User: Which surface of the target does this minibinder cover? The target is a DUF4406 domain-containing protein from Corynebacterium, and the binder has 64 residues.

Target sequence: MTQIAMYLAGPMTGIPEYNYPTFHAAANKFRAAGYTVLSPAEDEYESQLTAPLPENAEHKYDHYLRLGIEKLLKADAVHMLQGWQSSAGATLEHDIAQKLRLAITYEEPPAS

Starting binder: DPPDNRFVLDVVPSADGAVVLRVRTRRMDESQRRTFRRLFANLEIVGIRNNGGTYEVEARPRAQ

Co-folded model of the target and the binder:
Amino acid sequence: MTQIAMYLAGPMTGIPEYNYPTFHAAANKFRAAGYTVLSPAEDEYESQLTAPLPENAEHKYDHYLRLGIEKLLKADAVHMLQGWQSSAGATLEHDIAQKLRLAITYEEPPAS
Amino acid sequence: DPPDNRFVLDVVPSADGAVVLRVRTRRMDESQRRTFRRLFANLEIVGIRNNGGTYEVEARPRAQ
């Protein structure tokens, strides 16, 4: 039986360590629950590092956004991590997921 | 989903050390029913509550 594939979306730029620890913690939780998790913070990263990188930040941004969209297109569901509304990449991915009618879930918002 | 009716999903530990998926949503509209069916198809439902107009569902992976 094929597991449900879940893509993680959320803010990365401007957060220490590109917010990777948050993505890793979420991936661990959903994998323990039986999901396949596709994360922009994981293993394709080594392959991404060996490809020629653009000389400036705009080219790096475009490169990683493309890789994230590729993972999103392989997913059955997307899980939106806290802070995603302030991230251009995550809000774009959210819009794509809505248009594709993927299952969309959300991390618990903080108490007010 | 609209901001006031989002399918909130978390994975929490249970008292017996297993993992439990917890869903919270105010209204189960068509999109949320589709999401629920897709994500929970292979899970055992262990509890359903309505808490102040919010649906809460807990489920766990089925034993292999």

Model: It covers a helix and loop bearing target Lys29, Phe30, Ala33 and Tyr35, together with the neighbouring strand around target Thr105 and Tyr106. The binder's first strand pairs with that strand through backbone hydrogen bonds, while binder Asp10 and Arg24 form salt bridges with target Lys29 and Glu108, respectively. All structures and changes in binding here are computed, not measured. Each design is built on the best one so far, called the reference, and compared with it.

User: What happens with Asp1Tyr and Asn42Phe in the binder's loops?

Model: Asp1 has no steady partner, and Asn42 rests against target Met1. The pair is predicted to weaken binding, so the starting design remains the reference. Tyr1 reaches target Gln98 and Phe42 meets target Ile4, contacts that do not explain the loss.

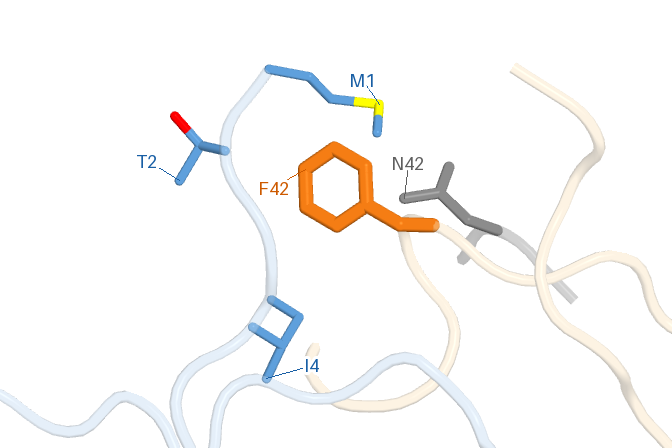
Asn42Phe beside target Met1, Thr2 and Ile4, with the old side chain gray, the new one orange and target residues blue. Each close-up shows one of several predicted models, with close polar atoms joined by dashes; the text goes by what most predictions agree on, which may be fewer bonds.

User: What about Phe7Leu with Leu43His?

Model: Phe7, in the first strand, lies against target Thr105 and shares a backbone hydrogen bond with target Tyr106. Leu43, in the third, grazes target Tyr35. This design is predicted to strengthen binding and becomes the reference. Leu7 keeps the backbone bond, while His43 packs against target Tyr35 and hydrogen-bonds to the backbone of target Ala33. A ring that also donates a hydrogen bond may suit this helix end, though either substitution could be responsible.

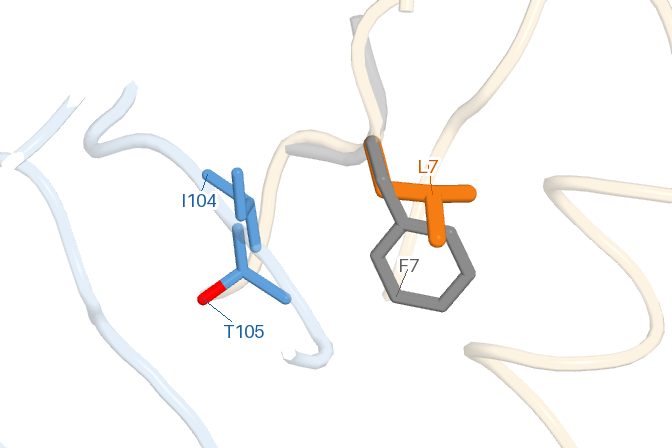
Phe7Leu beside target Ile104 and Thr105.

User: And Asp10Leu with His43Phe?

Model: Asp10, in the first strand, pairs with target Lys29, and His43 holds target Ala33 and Tyr35. Binding is predicted to weaken greatly, and the binder cannot be placed with confidence. Neither new side chain can make the polar interaction it replaces, which is a plausible cause.

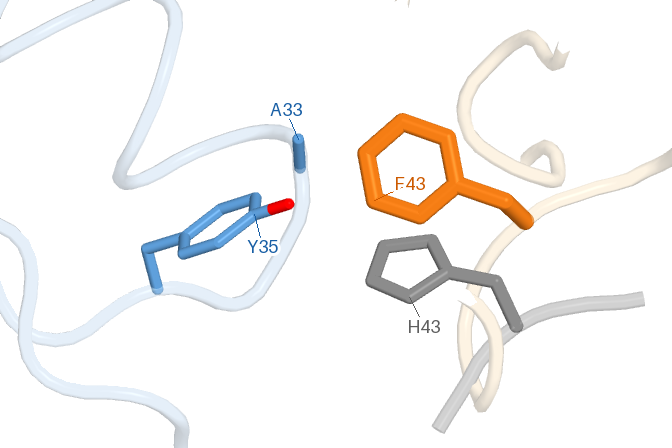
His43Phe beside target Ala33 and Tyr35.

User: How do Leu21Val and Arg38Lys fare?

Model: Leu21, in the second strand, sits among target Phe30, Ala33 and Tyr35, while Arg38, in the helix, touches target Asp76. Predicted binding is about unchanged, and the reference stays. Lys38 keeps that contact, but Val21 only brushes target Ala33 and Tyr35, and binder Leu39 loses its packing against that tyrosine. The patch seems to tolerate some loosening.

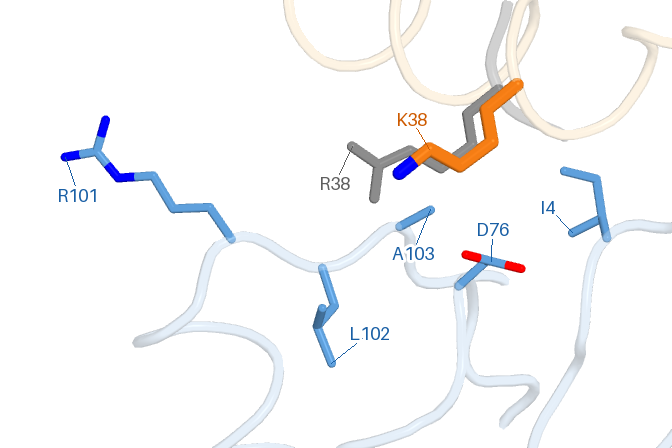
Arg38Lys near target Asp76, Arg101 and Leu102.

User: What do Arg6Tyr and Phe40Ile do?

Model: Arg6, in a loop, lies against target Trp84 and Tyr106, and Phe40, in the helix, skims target Tyr35. Together they are predicted to weaken binding sharply. Tyr6 retains only target Tyr106, and Ile40 has no steady contact. Binder Leu21 also loses target Phe30 and Ala33, and binder Arg38 loses target Asp76. Phe40 may help hold the helix and sheet in position, but its effect is not isolated.

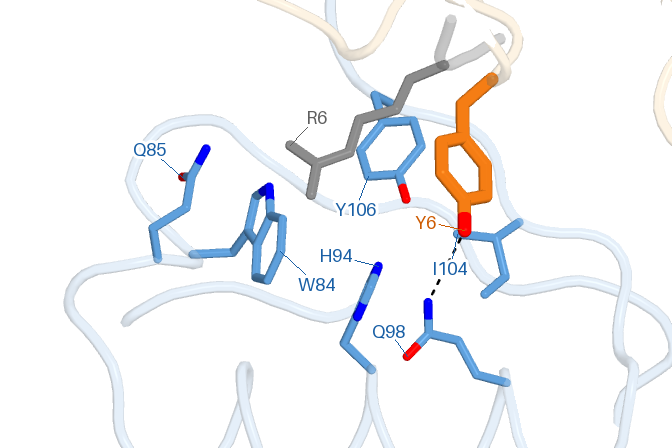
Arg6Tyr near target Trp84, Gln85, His94 and Tyr106.

User: Suppose the substitutions are Arg24Asn and His43Trp.

Model: Arg24, in the second strand, pairs with target Glu108, while His43 bonds to the backbone of target Ala33 and leans on target Tyr35. The prediction is much weaker binding. Asn24 has no steady partner, and Trp43 touches both of histidine's partners without the hydrogen bond. Binder Asn42 gains target Met1, but binder Val19 and Leu21 lose contacts with the target helix. Lost polar interactions and the bulkier ring may both contribute.

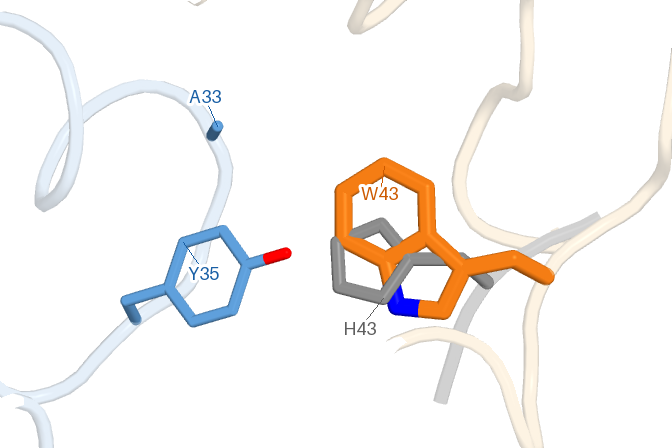
His43Trp beside target Ala33 and Tyr35.

User: What about Val11Glu and Leu39Val?

Model: Val11, in the first strand, covers target Lys29, Phe30 and Ala33. Leu39, in the helix, fits against target Tyr35 and Thr105, and its backbone hydrogen-bonds to that tyrosine. This design is predicted to weaken binding severely, and no reliable pose emerges. Glutamate would bring charge to a largely nonpolar patch, while valine is shorter than leucine and less suited to a helix, so either could be at fault.

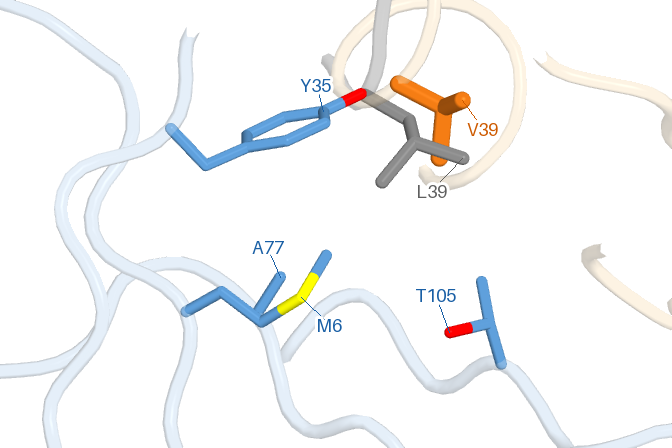
Leu39Val overlaid on the reference pose, near target Met6, Tyr35, Ala77 and Thr105.

User: How about Leu9Ile, Asp10His, Ala41Gly and Asn42Trp together?

Model: Leu9 contacts target Phe30 and Thr105 and pairs with the backbone of target Tyr106, while Asp10 bridges to target Lys29. In the loop, Ala41 touches target Ile4 and Asn42 bonds to the backbone of target Thr2. Binding is predicted to weaken greatly. Ile9 loses target Phe30, His10 turns to target Tyr106, Glu108 and Pro109, Gly41 loses its contact, and Trp42 meets target Met1 and Gly34. The pose shifts, with binder Val11 replacing Leu7 in bonding to target Tyr106. This suggests that side chains help set the register of the paired strands.

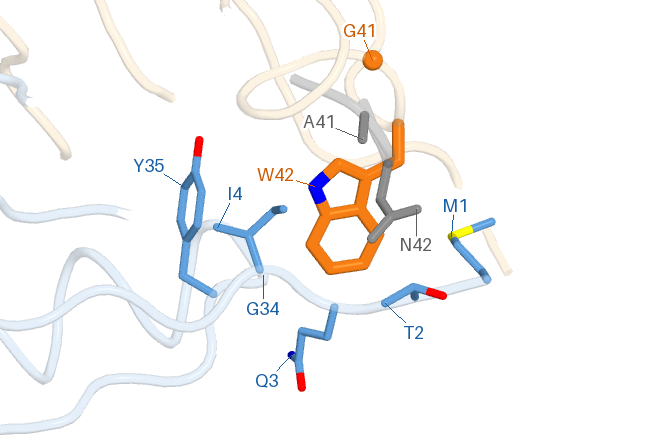
Asn42Trp and Ala41Gly near target Met1, Thr2, Ile4 and Gly34.

User: And Leu9Val with Arg24Gln?

Model: Leu9 spans target Phe30 and Thr105, and Arg24 offsets the charge of target Glu108. The pair is predicted to weaken binding by a wide margin, leaving the binder's placement uncertain. Valine probably falls short of the nonpolar patch, and neutral glutamine cannot form a salt bridge.

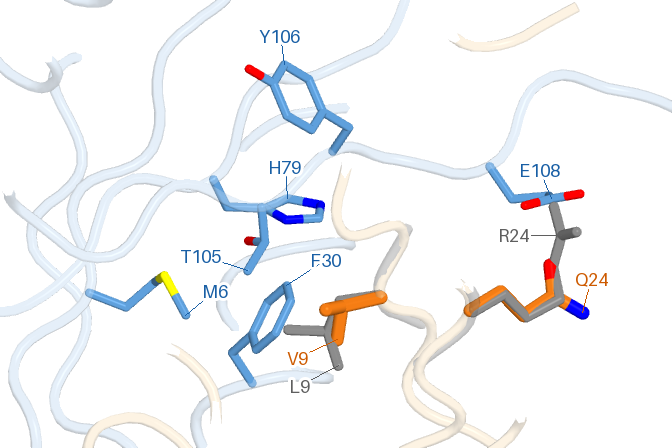
Leu9Val and Arg24Gln near target Phe30, Thr105, Tyr106 and Glu108.

User: What comes of Asp1Ser, Arg6His, Val19Thr and Tyr55Trp?

Model: Asp1 grazes target Gln98, Arg6 contacts target Trp84 and Tyr106, and Val19, in the second strand, covers target Ala32 and Ala33. Tyr55, in the fourth, has no steady target contact. The set is predicted to strengthen binding and becomes the reference. His6 keeps target Tyr106, Thr19 keeps target Ala33, and neither Ser1 nor Trp55 engages the target steadily. Binder Pro2 now settles against target Pro109, which may help, but no single substitution can take the credit.

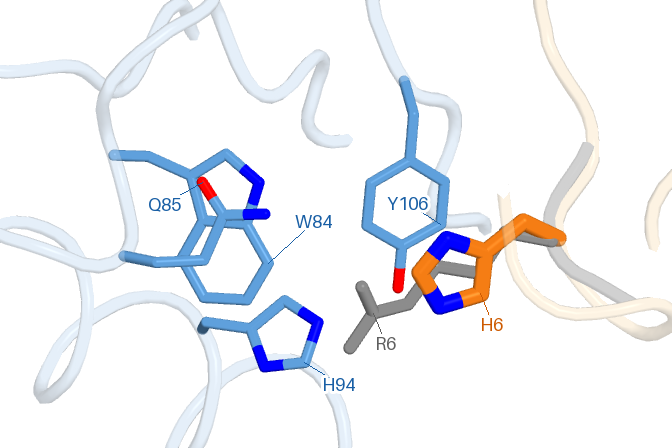
Arg6His near target Trp84, Gln85, His94 and Tyr106.

User: What about Asp10Leu with Ala41Asp?

Model: Asp10 pairs with target Lys29, and Ala41 rests on target Ile4. Predicted binding weakens sharply, with no trustworthy pose. Every design so far that replaces Asp10 fares badly, which points to the salt bridge, although a carboxylate beside target Ile4 could also be costly.

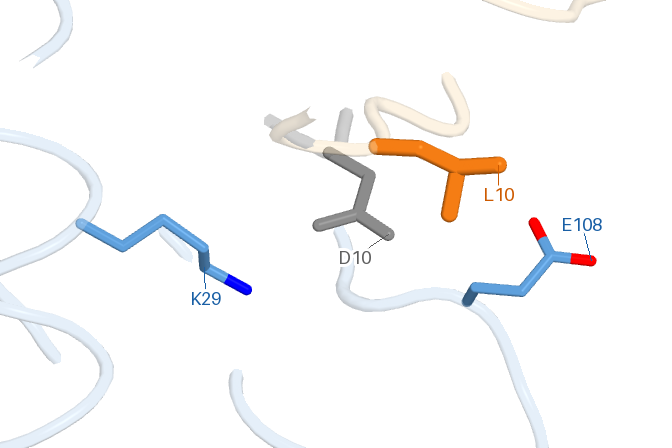
Asp10Leu overlaid on the reference pose, near target Lys29 and Glu108.

User: And Ala41Phe with Pro61Tyr?

Model: Ala41 touches target Ile4, and Pro61, in the fourth strand, touches target Ala33. Binding is predicted to stay much the same, so neither substitution is kept. Both rings retain those partners, and Tyr61 adds target Gly34. These positions appear to have room for bulk without rewarding it.

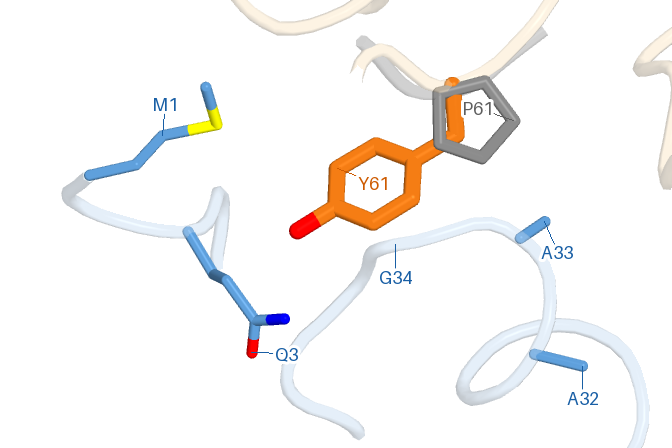
Pro61Tyr near target Ala32, Ala33 and Gly34.

User: How does a design with Val11Pro, Val12Glu, Val46Leu and Asn50His compare?

Model: Of these strand residues, only Val11 has steady partners, target Lys29, Phe30 and Ala33. The design is predicted to weaken binding. Pro11 loses target Ala33, and the other three still make no steady contact. Binder Asp10 leaves target Lys29 and sits near the like charge of target Glu108. Binder Pro61 gains target Gly34, but binder Pro2 and Leu39 lose packing with target Pro109 and Tyr35, respectively. Proline may distort the strand enough to misdirect its neighbour.

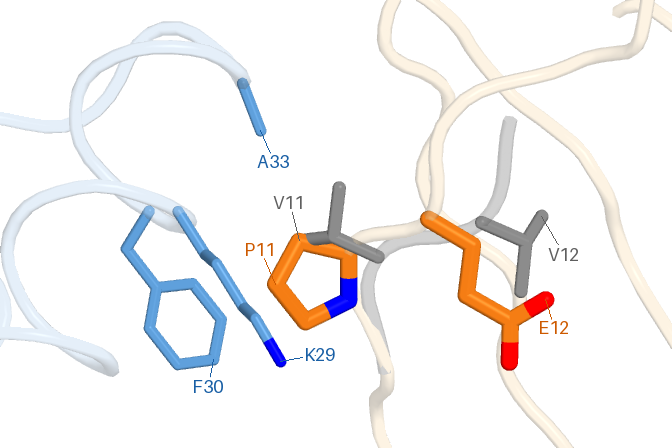
Val11Pro and Val12Glu near target Lys29, Phe30 and Ala33.

User: What of Arg24Val with Phe40Ile?

Model: Arg24 bridges to target Glu108, and Phe40 lightly touches target Tyr35. These substitutions are predicted to weaken binding greatly, and the modelled complex is unreliable. Losing the charge pair, the ring's possible support of the fold, or both would fit the earlier designs.

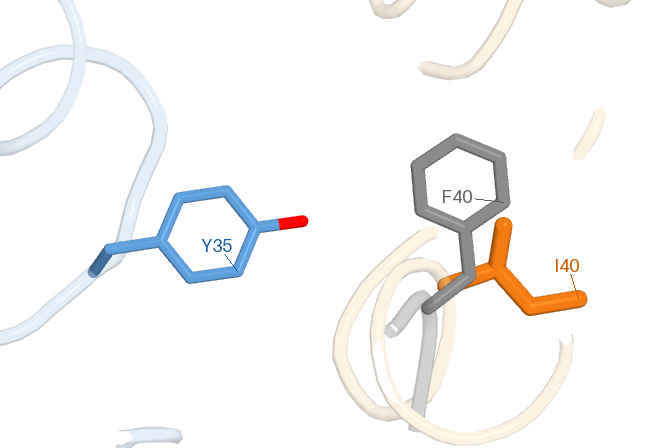
Phe40Ile overlaid on the reference pose, beside target Tyr35.

User: And Leu21Pro with Arg38Phe?

Model: Leu21 nestles among target Phe30, Ala33 and Tyr35, whereas Arg38 now only brushes target Ile4 and Asp76. Much weaker binding is predicted, without a dependable pose. Proline lacks the backbone NH used in strand pairing and may disrupt the binder's sheet, though Phe38 could share the blame.

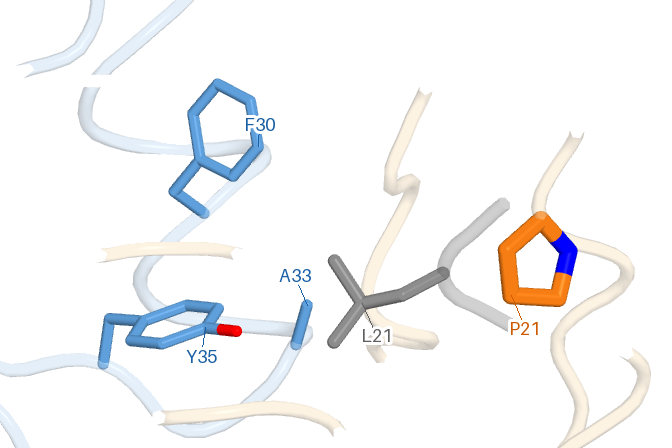
Leu21Pro overlaid on the reference pose, near target Phe30, Ala33 and Tyr35.

User: What if Val11Pro is combined with Leu21Val?

Model: Both original residues contact target Phe30 and Ala33, with Val11 also reaching target Lys29 and Leu21 target Tyr35. The combination is predicted to weaken binding. Pro11 loses target Ala33, and Val21 only skims target Ala33 and Tyr35. Binder Leu39 trades packing against target Tyr35 for Ala103, and binder Pro61 gains target Gly34. The Asp10 salt bridge breaks in both Pro11 designs, and Val21 appears in a neutral one, so proline is the likelier cause.

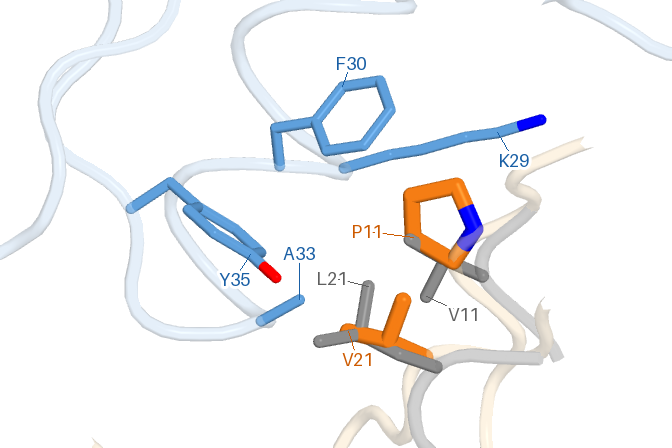
Val11Pro and Leu21Val near target Lys29, Phe30, Ala33 and Tyr35.

User: How do Leu39Met and Pro61Asp fare?

Model: Leu39 lies against target Tyr35 and Thr105, and Pro61 against target Ala33. Predicted binding holds about level, and the reference stands. Met39 keeps leucine's contacts and extends to target Ala77 and Ala103, while Asp61 just grazes target Ala33 and Gly34. A flexible nonpolar chain seems acceptable at position 39, though a gain and a loss could be cancelling.

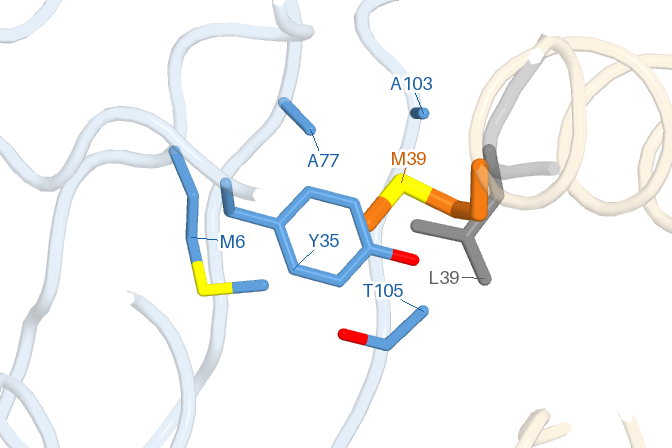
Leu39Met near target Tyr35, Ala77, Ala103 and Thr105.

User: What about Ser31Tyr and Ala41Val?

Model: Ser31, in the helix, has no steady partner, and Ala41 rests on target Ile4. The pair is predicted to strengthen binding and is carried forward as the reference. Tyr31 only brushes target Ile104, and Val41 only brushes target Ile4. Such light contacts leave the gain unexplained.

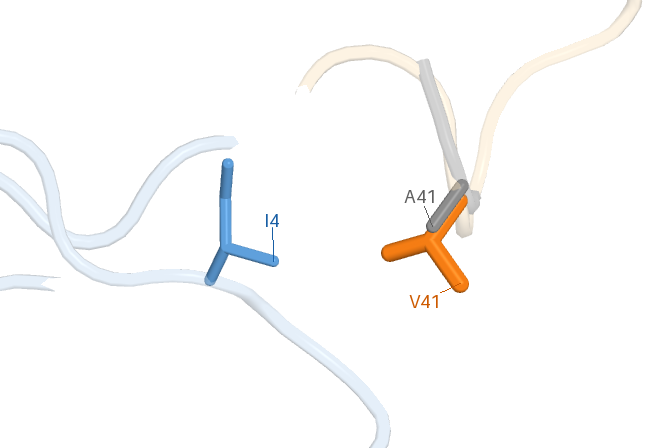
Ala41Val beside target Ile4.

User: And Pro2Lys with Leu39Lys?

Model: Pro2, in the opening loop, meets target Pro109, and Leu39 fits against target Tyr35 and Thr105. This design is predicted to weaken binding severely, and its pose is uncertain. Since methionine is tolerated at position 39, burying lysine's charge seems a likelier problem than its length, though losing Pro2 may also matter.

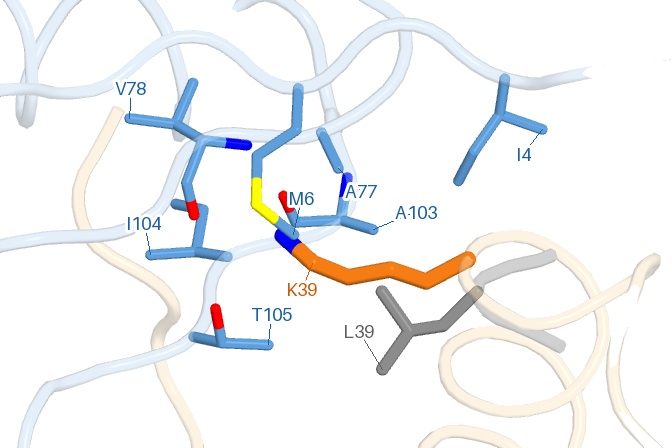
Leu39Lys overlaid on the reference pose, near target Met6, Ala77, Ala103 and Thr105.

User: Which design is best overall?

Model: It is the one carrying Asp1Ser, Arg6His, Phe7Leu, Val19Thr, Ser31Tyr, Ala41Val, Leu43His and Tyr55Trp. It is predicted to bind far more strongly than the starting design, and its interface is modelled with confidence.

Final binder: SPPDNHLVLDVVPSADGATVLRVRTRRMDEYQRRTFRRLFVNHEIVGIRNNGGTWEVEARPRAQ

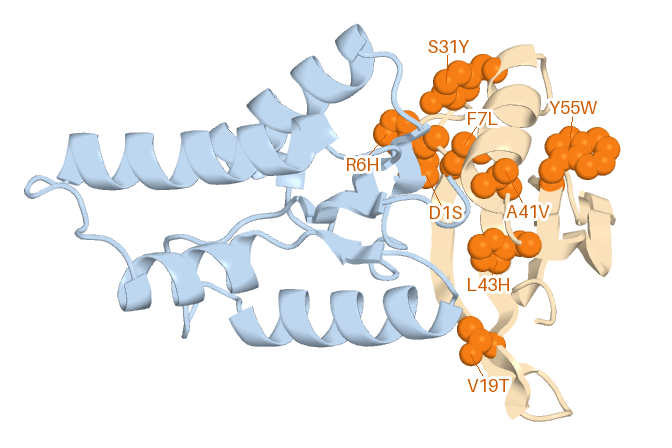
The whole final complex, with the target pale blue, the binder pale orange and side chains that differ from the start as orange spheres.

User: What does this target want from a binder?

Model: The predictions favor a strand whose positions 7 and 9 pair with the backbone of target Tyr106, backed by nonpolar side chains. Binder Leu9, Val11 and Leu21 gather around target Phe30, while leucine or methionine at position 39 covers target Tyr35 and Thr105.

Around that patch, they favor an acid at binder position 10 for target Lys29, arginine at 24 for target Glu108, and histidine at 43 to bond to the backbone of target Ala33 while touching target Tyr35. Binder Phe40 and Asn42 also seem worth retaining, whereas positions 41 and 61 accept varied sizes.

The predictions disfavor charge at binder positions 11 and 39, proline at 11 and 21, beta-branched residues at 9, phenylalanine or tryptophan at 43, and the loss of either salt bridge. Because the substitutions always come in groups, each of these preferences remains an inference.